User: The target is an inositol monophosphatase family protein from Synechococcus sp. UW140, possibly shown as a single domain, and the binder is a 69-residue minibinder.
Target sequence: MAIQTDQQLLEIAQAAANAGALALKKHWGKLEQVRCKGRPGDLVTEADLAAEAAVLEVLQQHTPEIGVLAEEAGRQGPGGALQWCVDPLDGTTNYAHGFPLFACSVGLLKNGQPHLGAIEAPALQQSYWGGIGLGA
Starting binder sequence: SPLLNFLFNIFIFLMKNMSKEEAKKALEKMLSELEKRVEKLIKEGGDEENITYGQEMMTELKIMIKALS

Structure prediction before any mutation:
């Protein structure tokens, strides 16, 4: 089994959150263009699922040995001390109404406790990240 | 309230992972971007309920920023 450092795991969380946030931003542009014509809920659901898929792809590529709990997909992968927790779209109401306060969140639990995580807020052009003994 | 869920989650994460001054700066950036969006809605004759919603979010962010001052 590969041993990854907390810094490497944080960088993976950041990459996964960024991939999800990119999908959110792409779909947010579509939502803005058709807001008055379509049903915003369907487009928000599509964005949520696209962001989740993007996050899961990065986590599977880099940490296939670490299980994932995702909002739509549920539990994926093996059990163990480490578990990814994914919230692909935080701020669904803001997203649907065109306000920039939304984000993709990827956290890592260690023995059921928050260990490290990354949050990407693409419309704000801000990244938030950290963990025990790690930078912000 | 969905409005409070986002702000609360971000506030909790910021307080655990940054200095007080860094967290305040991040919240000020959020407020600035929100102000831009609300101003655009007003100028474009946007929906009054959306404008009010945005203004309520601004008020909550200002309270959070003051709490870190």
């Amino acid at each position: 089994m590969a041993i990854q450092t907390d810094q490497q795991l944080l960088e993976i969380a950041q990459a996964a959150a960024n991939a999800g946030a990119l999908a959110l931003k792409k779909h947010w542009g579509k939502l803005e263009q058709v807001r008055c014509k379509g049903r915003p809920g369907d487009l928000v659901t599509e964005a949520d699922l696209a962001a989740e898929a993007a996050v899961l792809e990065v986590l599977q590529q880099h940490t296939p040995e670490i299980g994932v709990l995702a909002e739509e997909a549920g539990r994926q992968g093996p059990g163990g001390a480490l578990q990814w927790c994914v919230d692909p779209l935080d701020g669904t109401t803001n997203y649907a109404h065109g306000f920039p306060l939304f984000a993709c969140s990827v956290g890592l639990l260690k023995n059921g406790q928050p260990h490290l995580g990354a949050i990407e807020a693409p419309a704000l052009q801000q990244s938030y990240w950290g963990g025990i003994g790690l930078g912000a | 309230s969905p409005l409070l869920n986002f702000l609360f989650n971000i506030f909790i994460f910021l307080m655990k992972n940054m200095s007080k001054e860094e967290a305040k700066k991040a919240l000020e950036k959020m407020l600035s971007e929100l102000e831009k969006r609300v101003e655009k809605l007003i100028k474009e004759g946007g929906d009054e309920e959306n404008i009010t919603y945005g203004q309520e979010m601004m008020t909550e962010l200002k309270i959070m920023i003051k709490a870190l001052s």
The structures and the changes in binding discussed here are all computed; none has been measured. Each step applies its substitutions to the running best. Is this binder improved by E33A?

Expert: It appears so: the predicted binding is better, and A33 is carried forward. Position 33 is on the binder's helix 2. E33 lies against the target's L124, whereas A33 makes only light contact with the target's P100 and L124. Elsewhere, the binder's Y53 gains a contact with the target's N94. A likely reason is that a charged side chain gains little beside a greasy leucine, so a small neutral one suits the spot better.

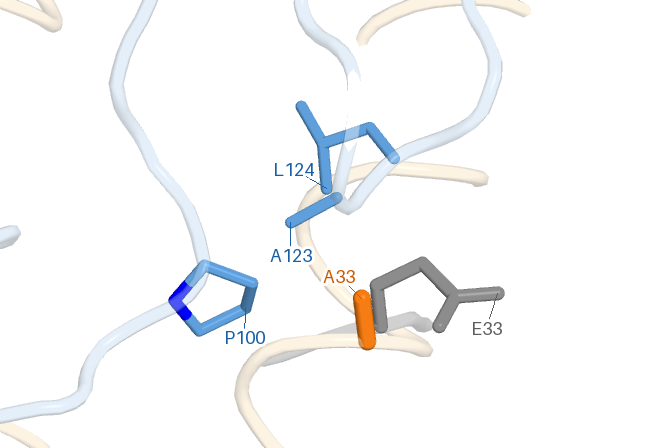
Close-up of E33A, with the old side chain in gray, the new one in orange and the target's P100, A123 and L124 in blue. These views use one predicted model apiece and draw its polar contacts as dashes; the description keeps to bonds found in a majority of the models.

User: Tell me plainly whether F13E helps or harms the binder's binding.

Expert: Harms, according to the prediction; binding is worse, and F13 stays in the running best. F13 is on the binder's helix 1, where its aromatic ring rests against the target's G117, I119, Y128 and W129. E13 keeps no lasting contact with any of them. Three neighbours also lose contacts: the binder's F6 with the target's G91, N17 with G130, and M30 with Y128. New contacts form on helix 2, including a hydrogen bond from R37 to the backbone of the target's H97, but they don't make up the difference. The probable cause is that a charged carboxylate is a poor replacement for an aromatic ring on a largely nonpolar surface.

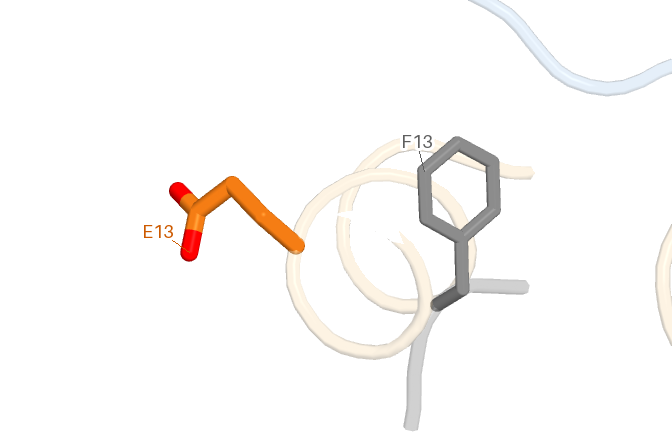
Close-up of F13E, with the old binder laid onto the new pose and no target residue close enough to be drawn.

User: Say what L3A and N17P, made together, do to the interaction with the target.

Expert: They loosen it, by prediction, and neither substitution is kept. Both positions are on the binder's helix 1. L3 has no lasting contact with the target, and neither does A3. N17 does more: it sits against the target's G130, and its side chain hydrogen-bonds to the backbone of G131. P17 loses both contacts. The binder's F6 also comes away from the target's D90 and G91, and F13 from Y128, while F13, L14 and M15 pick up contacts with G107, W129 and P114 respectively. Proline's side chain cannot form the hydrogen bond that asparagine's does, which may account for part of the loss. Since the two changes arrive together, though, the step can't assign the blame to either.

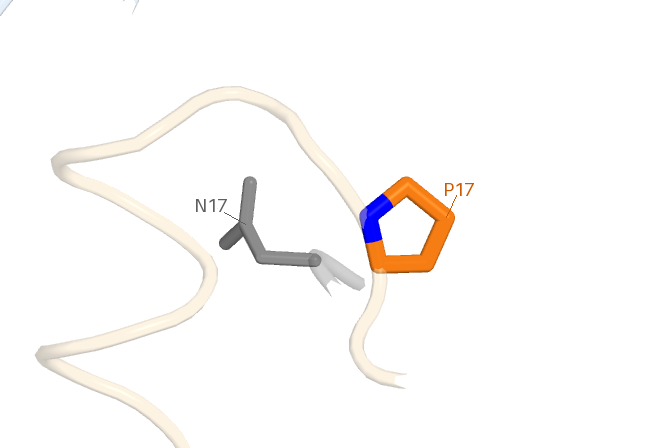
Close-up of N17P, with the old binder laid onto the new pose and no target residue close enough to be drawn.

User: Does L61W weaken the interaction between the binder and the target?

Expert: Yes, the modelled interaction is much weaker, and L61 remains. This residue is on the binder's helix 3, at the margin of the interface, where it lightly brushes the target's L101. The model cannot place W61 with any certainty, so its contacts can't be read. The large indole ring may simply be too bulky for a place that holds a leucine, but that is only an inference.

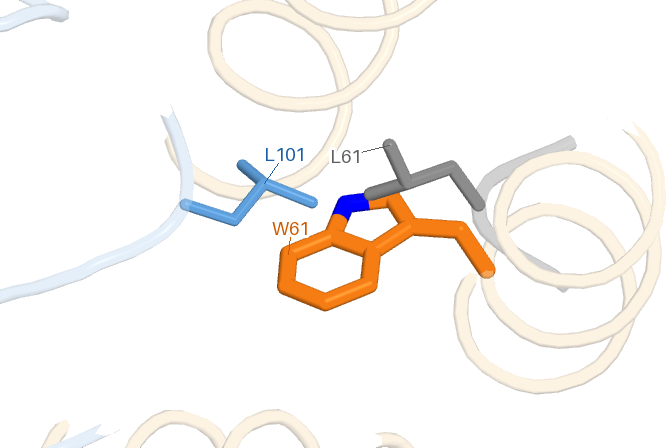
Close-up of L61W, showing the target's L101.

User: Could I trouble you to assess whether M57Q turns this binder into a better or a worse binder?

Expert: A better binder, and by a large predicted margin; Q57 joins A33 in the running best. Position 57 is on the binder's helix 3. M57 lies against the target's N94 and F99. Q57 gives up that packing and forms a hydrogen bond to N94 instead, while the binder's Y53 loses its packing against N94. The gain plausibly comes from matching polar with polar: glutamine's amide can hydrogen-bond to an asparagine, and methionine's side chain is poorly suited to that.

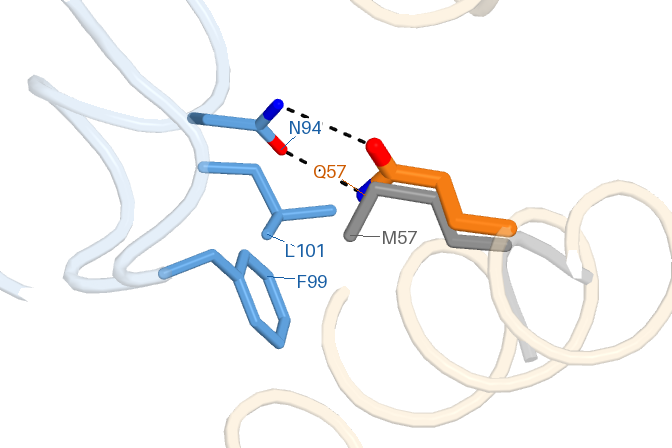
Close-up of M57Q, showing the target's N94, F99 and L101.

User: Is this binder improved by Y53I?

Expert: It appears not; the prediction is about the same, so Y53 stays. On the binder's helix 3, Y53 packs against the target's T93 and F99 and hydrogen-bonds to N94. I53 has no such hydrogen bond, but it rests against H97 and F99. Nearby, the binder's N50 loses its hydrogen bond to the backbone of H97 and its contact with F99. On contacts alone one might expect a loss. Perhaps isoleucine's nonpolar contact with F99 offsets what the tyrosine gave.

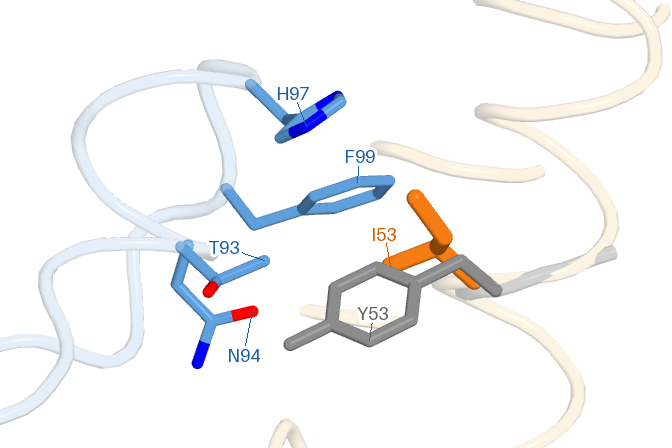
Close-up of Y53I, showing the target's T93, N94, H97 and F99.

User: Tell me plainly whether P2A together with K29S helps or harms the binder's binding.

Expert: Harms, and severely, in the prediction; P2 and K29 both stay. P2, on the binder's helix 1, has no lasting contact with the target, and A2 has none either. K29, on helix 2, only grazes the target's Q126, while S29 hydrogen-bonds to it. The contacts therefore don't explain the result: the one visible change looks like a gain. Nor can the pair show which substitution is responsible. A new hydrogen bond is no guarantee of better predicted binding.

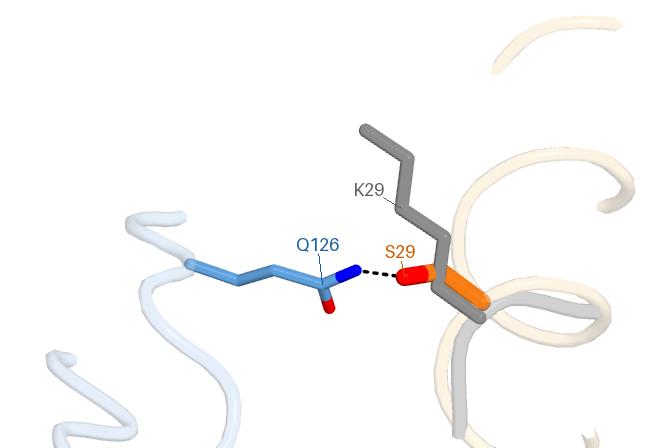
Close-up of K29S, showing the target's Q126.

User: Say what I10V and R37F, made together, do to the interaction with the target.

Expert: They loosen it greatly, by prediction, and the running best is unchanged. I10, on the binder's helix 1, packs against the target's I119 and Y128; V10 keeps only a slight touch on I119. R37, on helix 2, forms a salt bridge with the target's E32, hydrogen-bonds to the backbone of G98, and lies along G98, F99 and P100. F37 keeps only F99 and P100. The whole binder also shifts on the target, and N17 loses its hydrogen bond to the backbone of G131. The loss of arginine's charge probably matters, since phenylalanine cannot form a salt bridge, but this step doesn't separate the two substitutions.

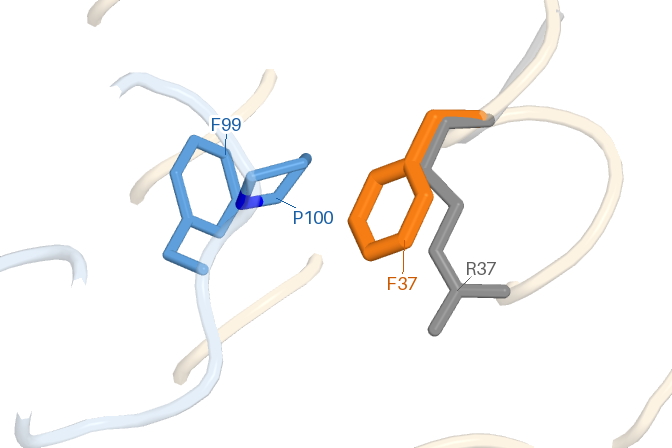
Close-up of R37F, with the old binder laid onto the new pose, showing the target's F99 and P100.

User: Does M18E weaken the interaction between the binder and the target?

Expert: Yes, the predicted weakening is large, and M18 is retained. This residue is in the loop between the binder's helices 1 and 2. M18 lightly touches the target's Y128, and E18 lightly touches A136 instead. Contacts this small don't account for so large a drop. One possible factor is that glutamate brings a negative charge to a spot where the nearby target residues offer it no opposite charge.

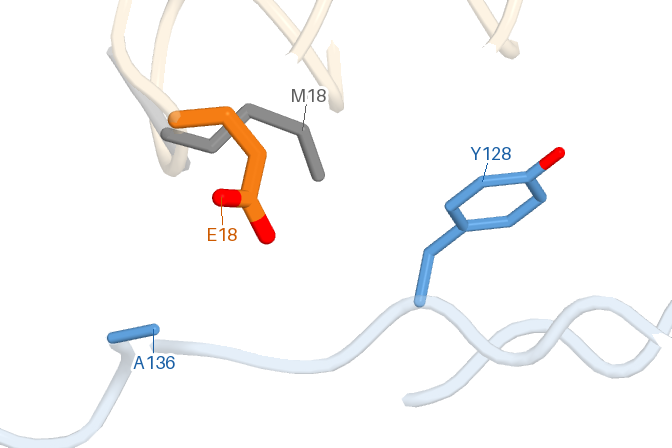
Close-up of M18E, showing the target's Y128 and A136.

User: Could I trouble you to assess whether R37L, on its own, turns this binder into a better or a worse binder?

Expert: A much worse binder, as predicted, so R37 stays. L37 still lies against the target's F99 and P100, but the salt bridge with the target's E32 and the hydrogen bond to the backbone of G98 are gone. The binder shifts again: I10 loses the target's Y128, F13 loses W129, and N17 loses its hydrogen bond to the backbone of G131. New contacts, such as the binder's N9 with the target's D90, don't compensate. Here position 37 is tested alone, and the inference is that the arginine's charge and hydrogen bonding count for more than greasy contact.

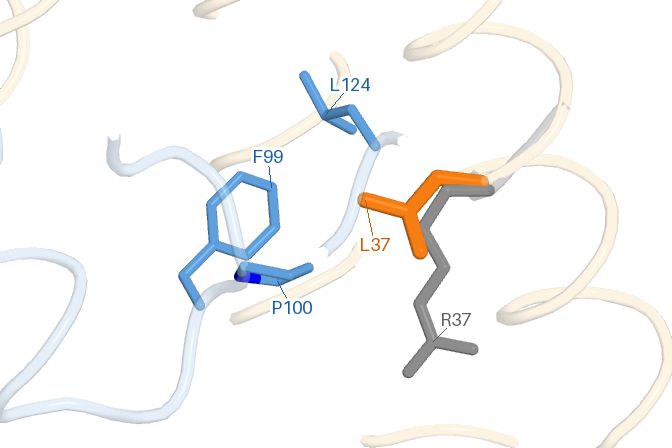
Close-up of R37L, with the old binder laid onto the new pose, showing the target's F99, P100 and L124.

User: And is this binder improved by I10V alone?

Expert: It appears not; predicted binding worsens greatly, and I10 stays. I10 packs against the target's I119 and Y128, whereas V10 just touches Y128. The binder's M18 gains a contact with the target's A136, without rescuing the design. Valine is as nonpolar as isoleucine but one carbon smaller, so the likely problem is lost reach. Taken with the previous step, this means that I10V and R37L are each predicted to be very costly alone.

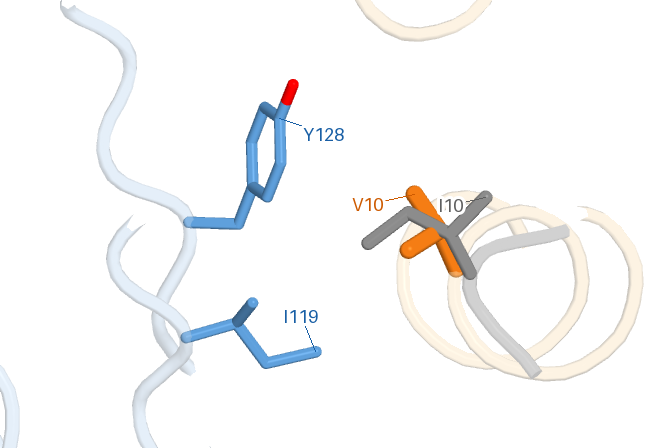
Close-up of I10V, showing the target's I119 and Y128.

User: Tell me plainly whether A33K helps or harms the binder's binding.

Expert: Harms, with a large predicted loss; A33 is kept. On the binder's helix 2, A33 makes only faint contact with the target's P100 and L124. K33 reaches further, packing against L124 and hydrogen-bonding to Q125, and the binder's M30 also gains L124. More contact thus comes with a worse prediction, which the contacts themselves don't explain. One reading, consistent with the earlier gain from E33A, is that a long charged side chain is unwelcome beside L124, whichever sign the charge has.

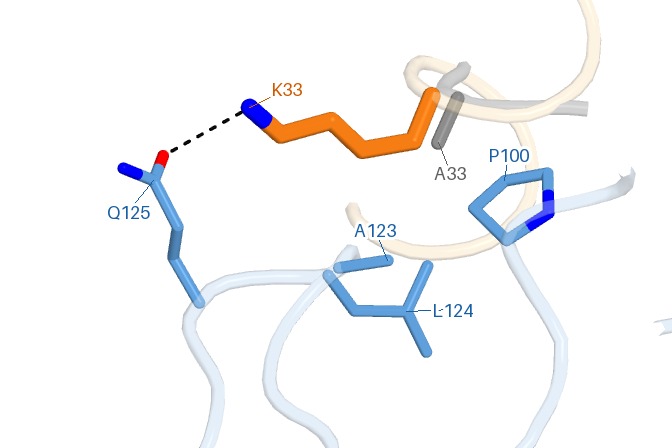
Close-up of A33K, showing the target's P100, A123, L124 and Q125.

User: Say what L34T does to the interaction with the target.

Expert: Nothing notable; the predicted interaction holds at about the same level, and L34 stays in the running best. Position 34 is on the binder's helix 2, and both L34 and T34 lie against the target's F99. Around it, the binder's A26 gains Y128, A33 gains P100, and R37 swaps its packing on P100 for a hydrogen bond to the backbone of H97. Threonine is smaller and more polar than leucine, but its methyl group can still offer F99 a nonpolar surface, which may be why little changes.

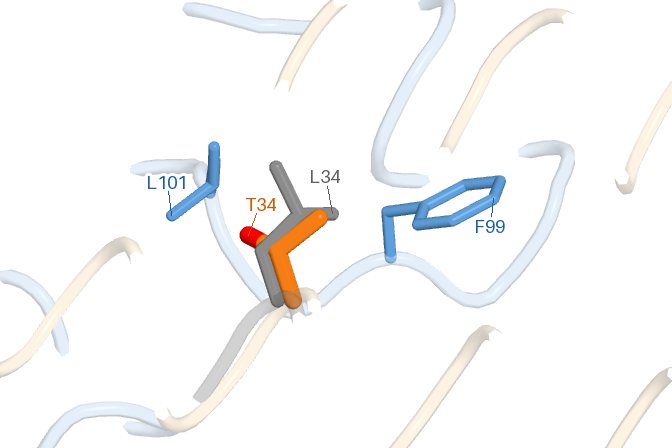
Close-up of L34T, showing the target's F99 and L101.

User: Does L7F weaken the interaction between the binder and the target?

Expert: Yes, the interaction is predicted to be far weaker, and L7 stays. L7 is on the binder's helix 1 and just grazes the target's L101; F7 makes no lasting contact at all. The damage shows up elsewhere: the binder's I10 loses the target's Y128, N17 loses G130, and N50 loses its hydrogen bond to the backbone of H97. F13 and A26 gain contacts with I132 and Y128, but these don't compensate. The larger ring may be disturbing its surroundings rather than adding to the interface.

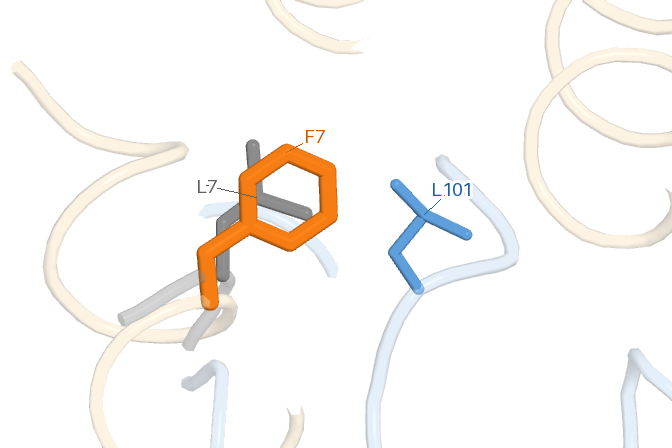
Close-up of L7F, showing the target's L101.

User: Could I trouble you to assess whether F6W with A33L turns this binder into a better or a worse binder?

Expert: A much worse binder, in the prediction, and both substitutions are dropped. F6, on the binder's helix 1, nestles among the target's D90, G91, L101 and F102. A33, on helix 2, touches P100 and L124 lightly. Neither W6 nor L33 can be placed reliably by the model, so their contacts say nothing useful. Both replacements are bulkier than what they replace, and crowding is a reasonable suspicion, though the pair doesn't show which one does the harm.

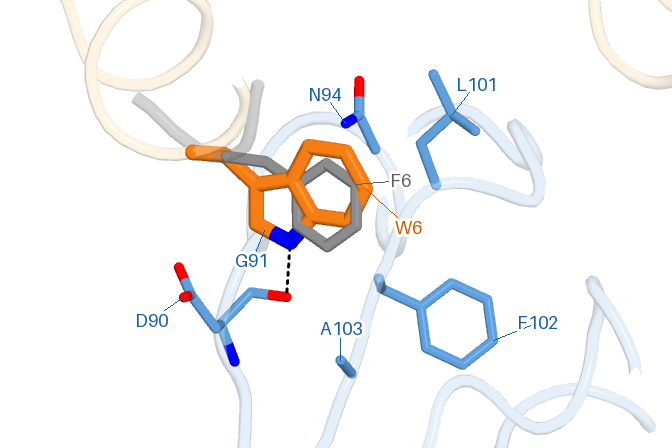
Close-up of F6W, showing the target's D90, G91, N94, L101, F102 and A103.

User: Is this binder improved by N50I and Y53M together?

Expert: It appears so: binding is predicted to be better, and I50 and M53 both enter the running best. The two positions are on the binder's helix 3. N50 packs against the target's H97 and F99 and hydrogen-bonds to the backbone of H97; I50 keeps the packing without the hydrogen bond. Y53 packs on T93 and F99 and hydrogen-bonds to N94, while M53 only skims T93, H97 and F99. In the loop, the binder's M18 gains the target's A136. Nonpolar side chains may suit the area around F99, even at the cost of two hydrogen bonds. Y53I alone made no real difference, but that doesn't settle how N50I and Y53M share the gain.

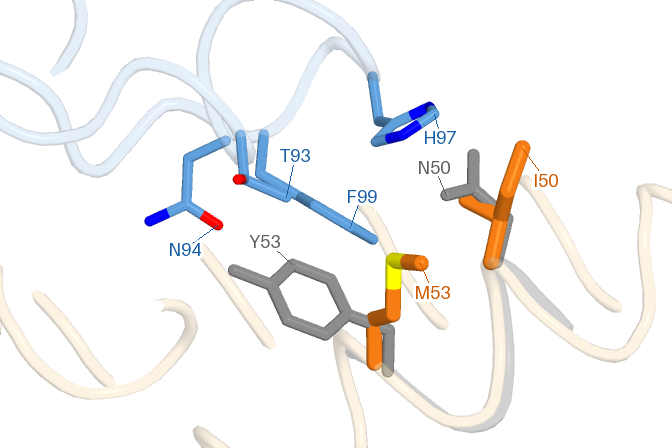
Close-up of N50I and Y53M, showing the target's T93, N94, H97 and F99.

User: Tell me plainly whether K16W helps or harms the binder's binding.

Expert: Harms, and the predicted loss is large; K16 remains. K16, on the binder's helix 1, has no lasting contact with the target. W16 packs against the target's G131, but the binder's M18 loses its contact with A136. That exchange looks too small to explain the result. It may be that a large, greasy ring is a poor fit for a position where a charged lysine needs no partner.

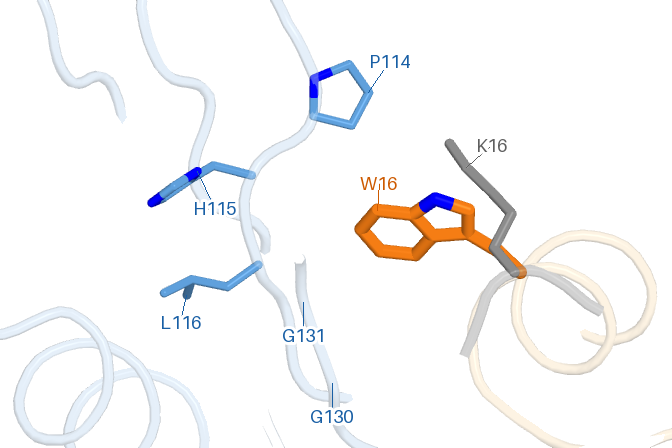
Close-up of K16W, showing the target's P114, H115, L116, G130 and G131.

User: Say what L3M does to the interaction with the target.

Expert: Nothing notable; predicted binding is about the same, and L3 is kept. Near the start of the binder's helix 1, L3 lightly touches the target's T93 and N94, while M3 packs against T93. Both side chains are nonpolar and similar in size, which probably explains the small effect.

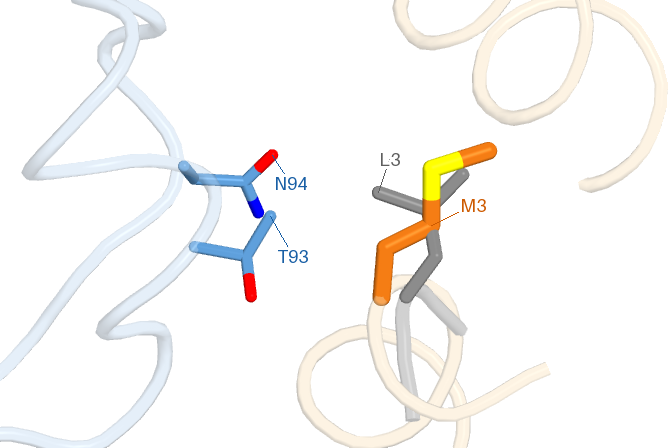
Close-up of L3M, showing the target's T93 and N94.

User: Which design is the overall best, and what does this target want from a binder?

Expert: The overall best is the design carrying E33A, M57Q, N50I and Y53M, with predicted binding far better than the starting binder's.
Final binder sequence: SPLLNFLFNIFIFLMKNMSKEEAKKALEKMLSALEKRVEKLIKEGGDEEIITMGQEQMTELKIMIKALS

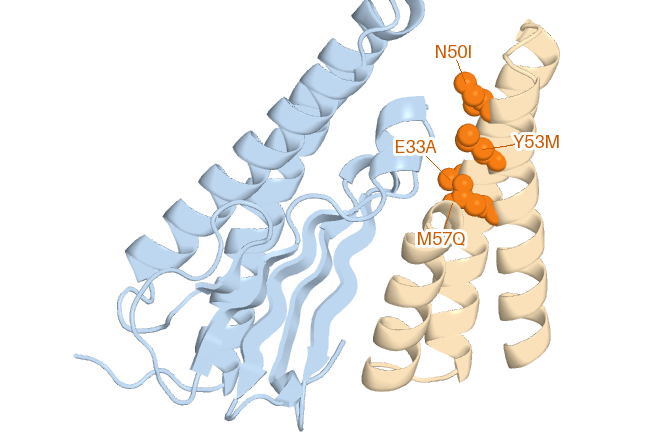
The whole final complex, with the target in pale blue, the binder in pale orange and the side chains that differ from the start as orange spheres.

The predictions favor a nonpolar face on the binder's helix 1. F6 sits among the target's D90, G91, L101, F102 and A103; I10 meets I119 and Y128; F13 covers G117, I119, Y128 and W129. A charge at 13 is disfavored, and so is trimming I10 to valine. At 6, tryptophan was tried only alongside A33L, so doubt remains there. N17, at the end of the helix, offers a side-chain hydrogen bond to the backbone of G131; proline there came with a loss, but in company with L3A.

On helix 2, the predictions favor arginine at 37, which hydrogen-bonds to the backbone of G98 and lies near F99 and P100; leucine alone does badly. Position 34 needs only a side chain that can rest on F99, and leucine and threonine serve about equally. Position 33, near L124, favors small and neutral alanine over glutamate or lysine.

On helix 3, glutamine at 57 is strongly favored over methionine, with a hydrogen bond to N94. Isoleucine at 50 packs on H97 and F99 and pairs well with methionine at 53, though their separate shares are unknown.

The predictions also advise against adding bulk at the margins, as at 7, 16 and 61, and against a negative charge at loop position 18. Finally, contacts alone are an uncertain guide: A33K and K16W each gained some and were still predicted to bind much worse.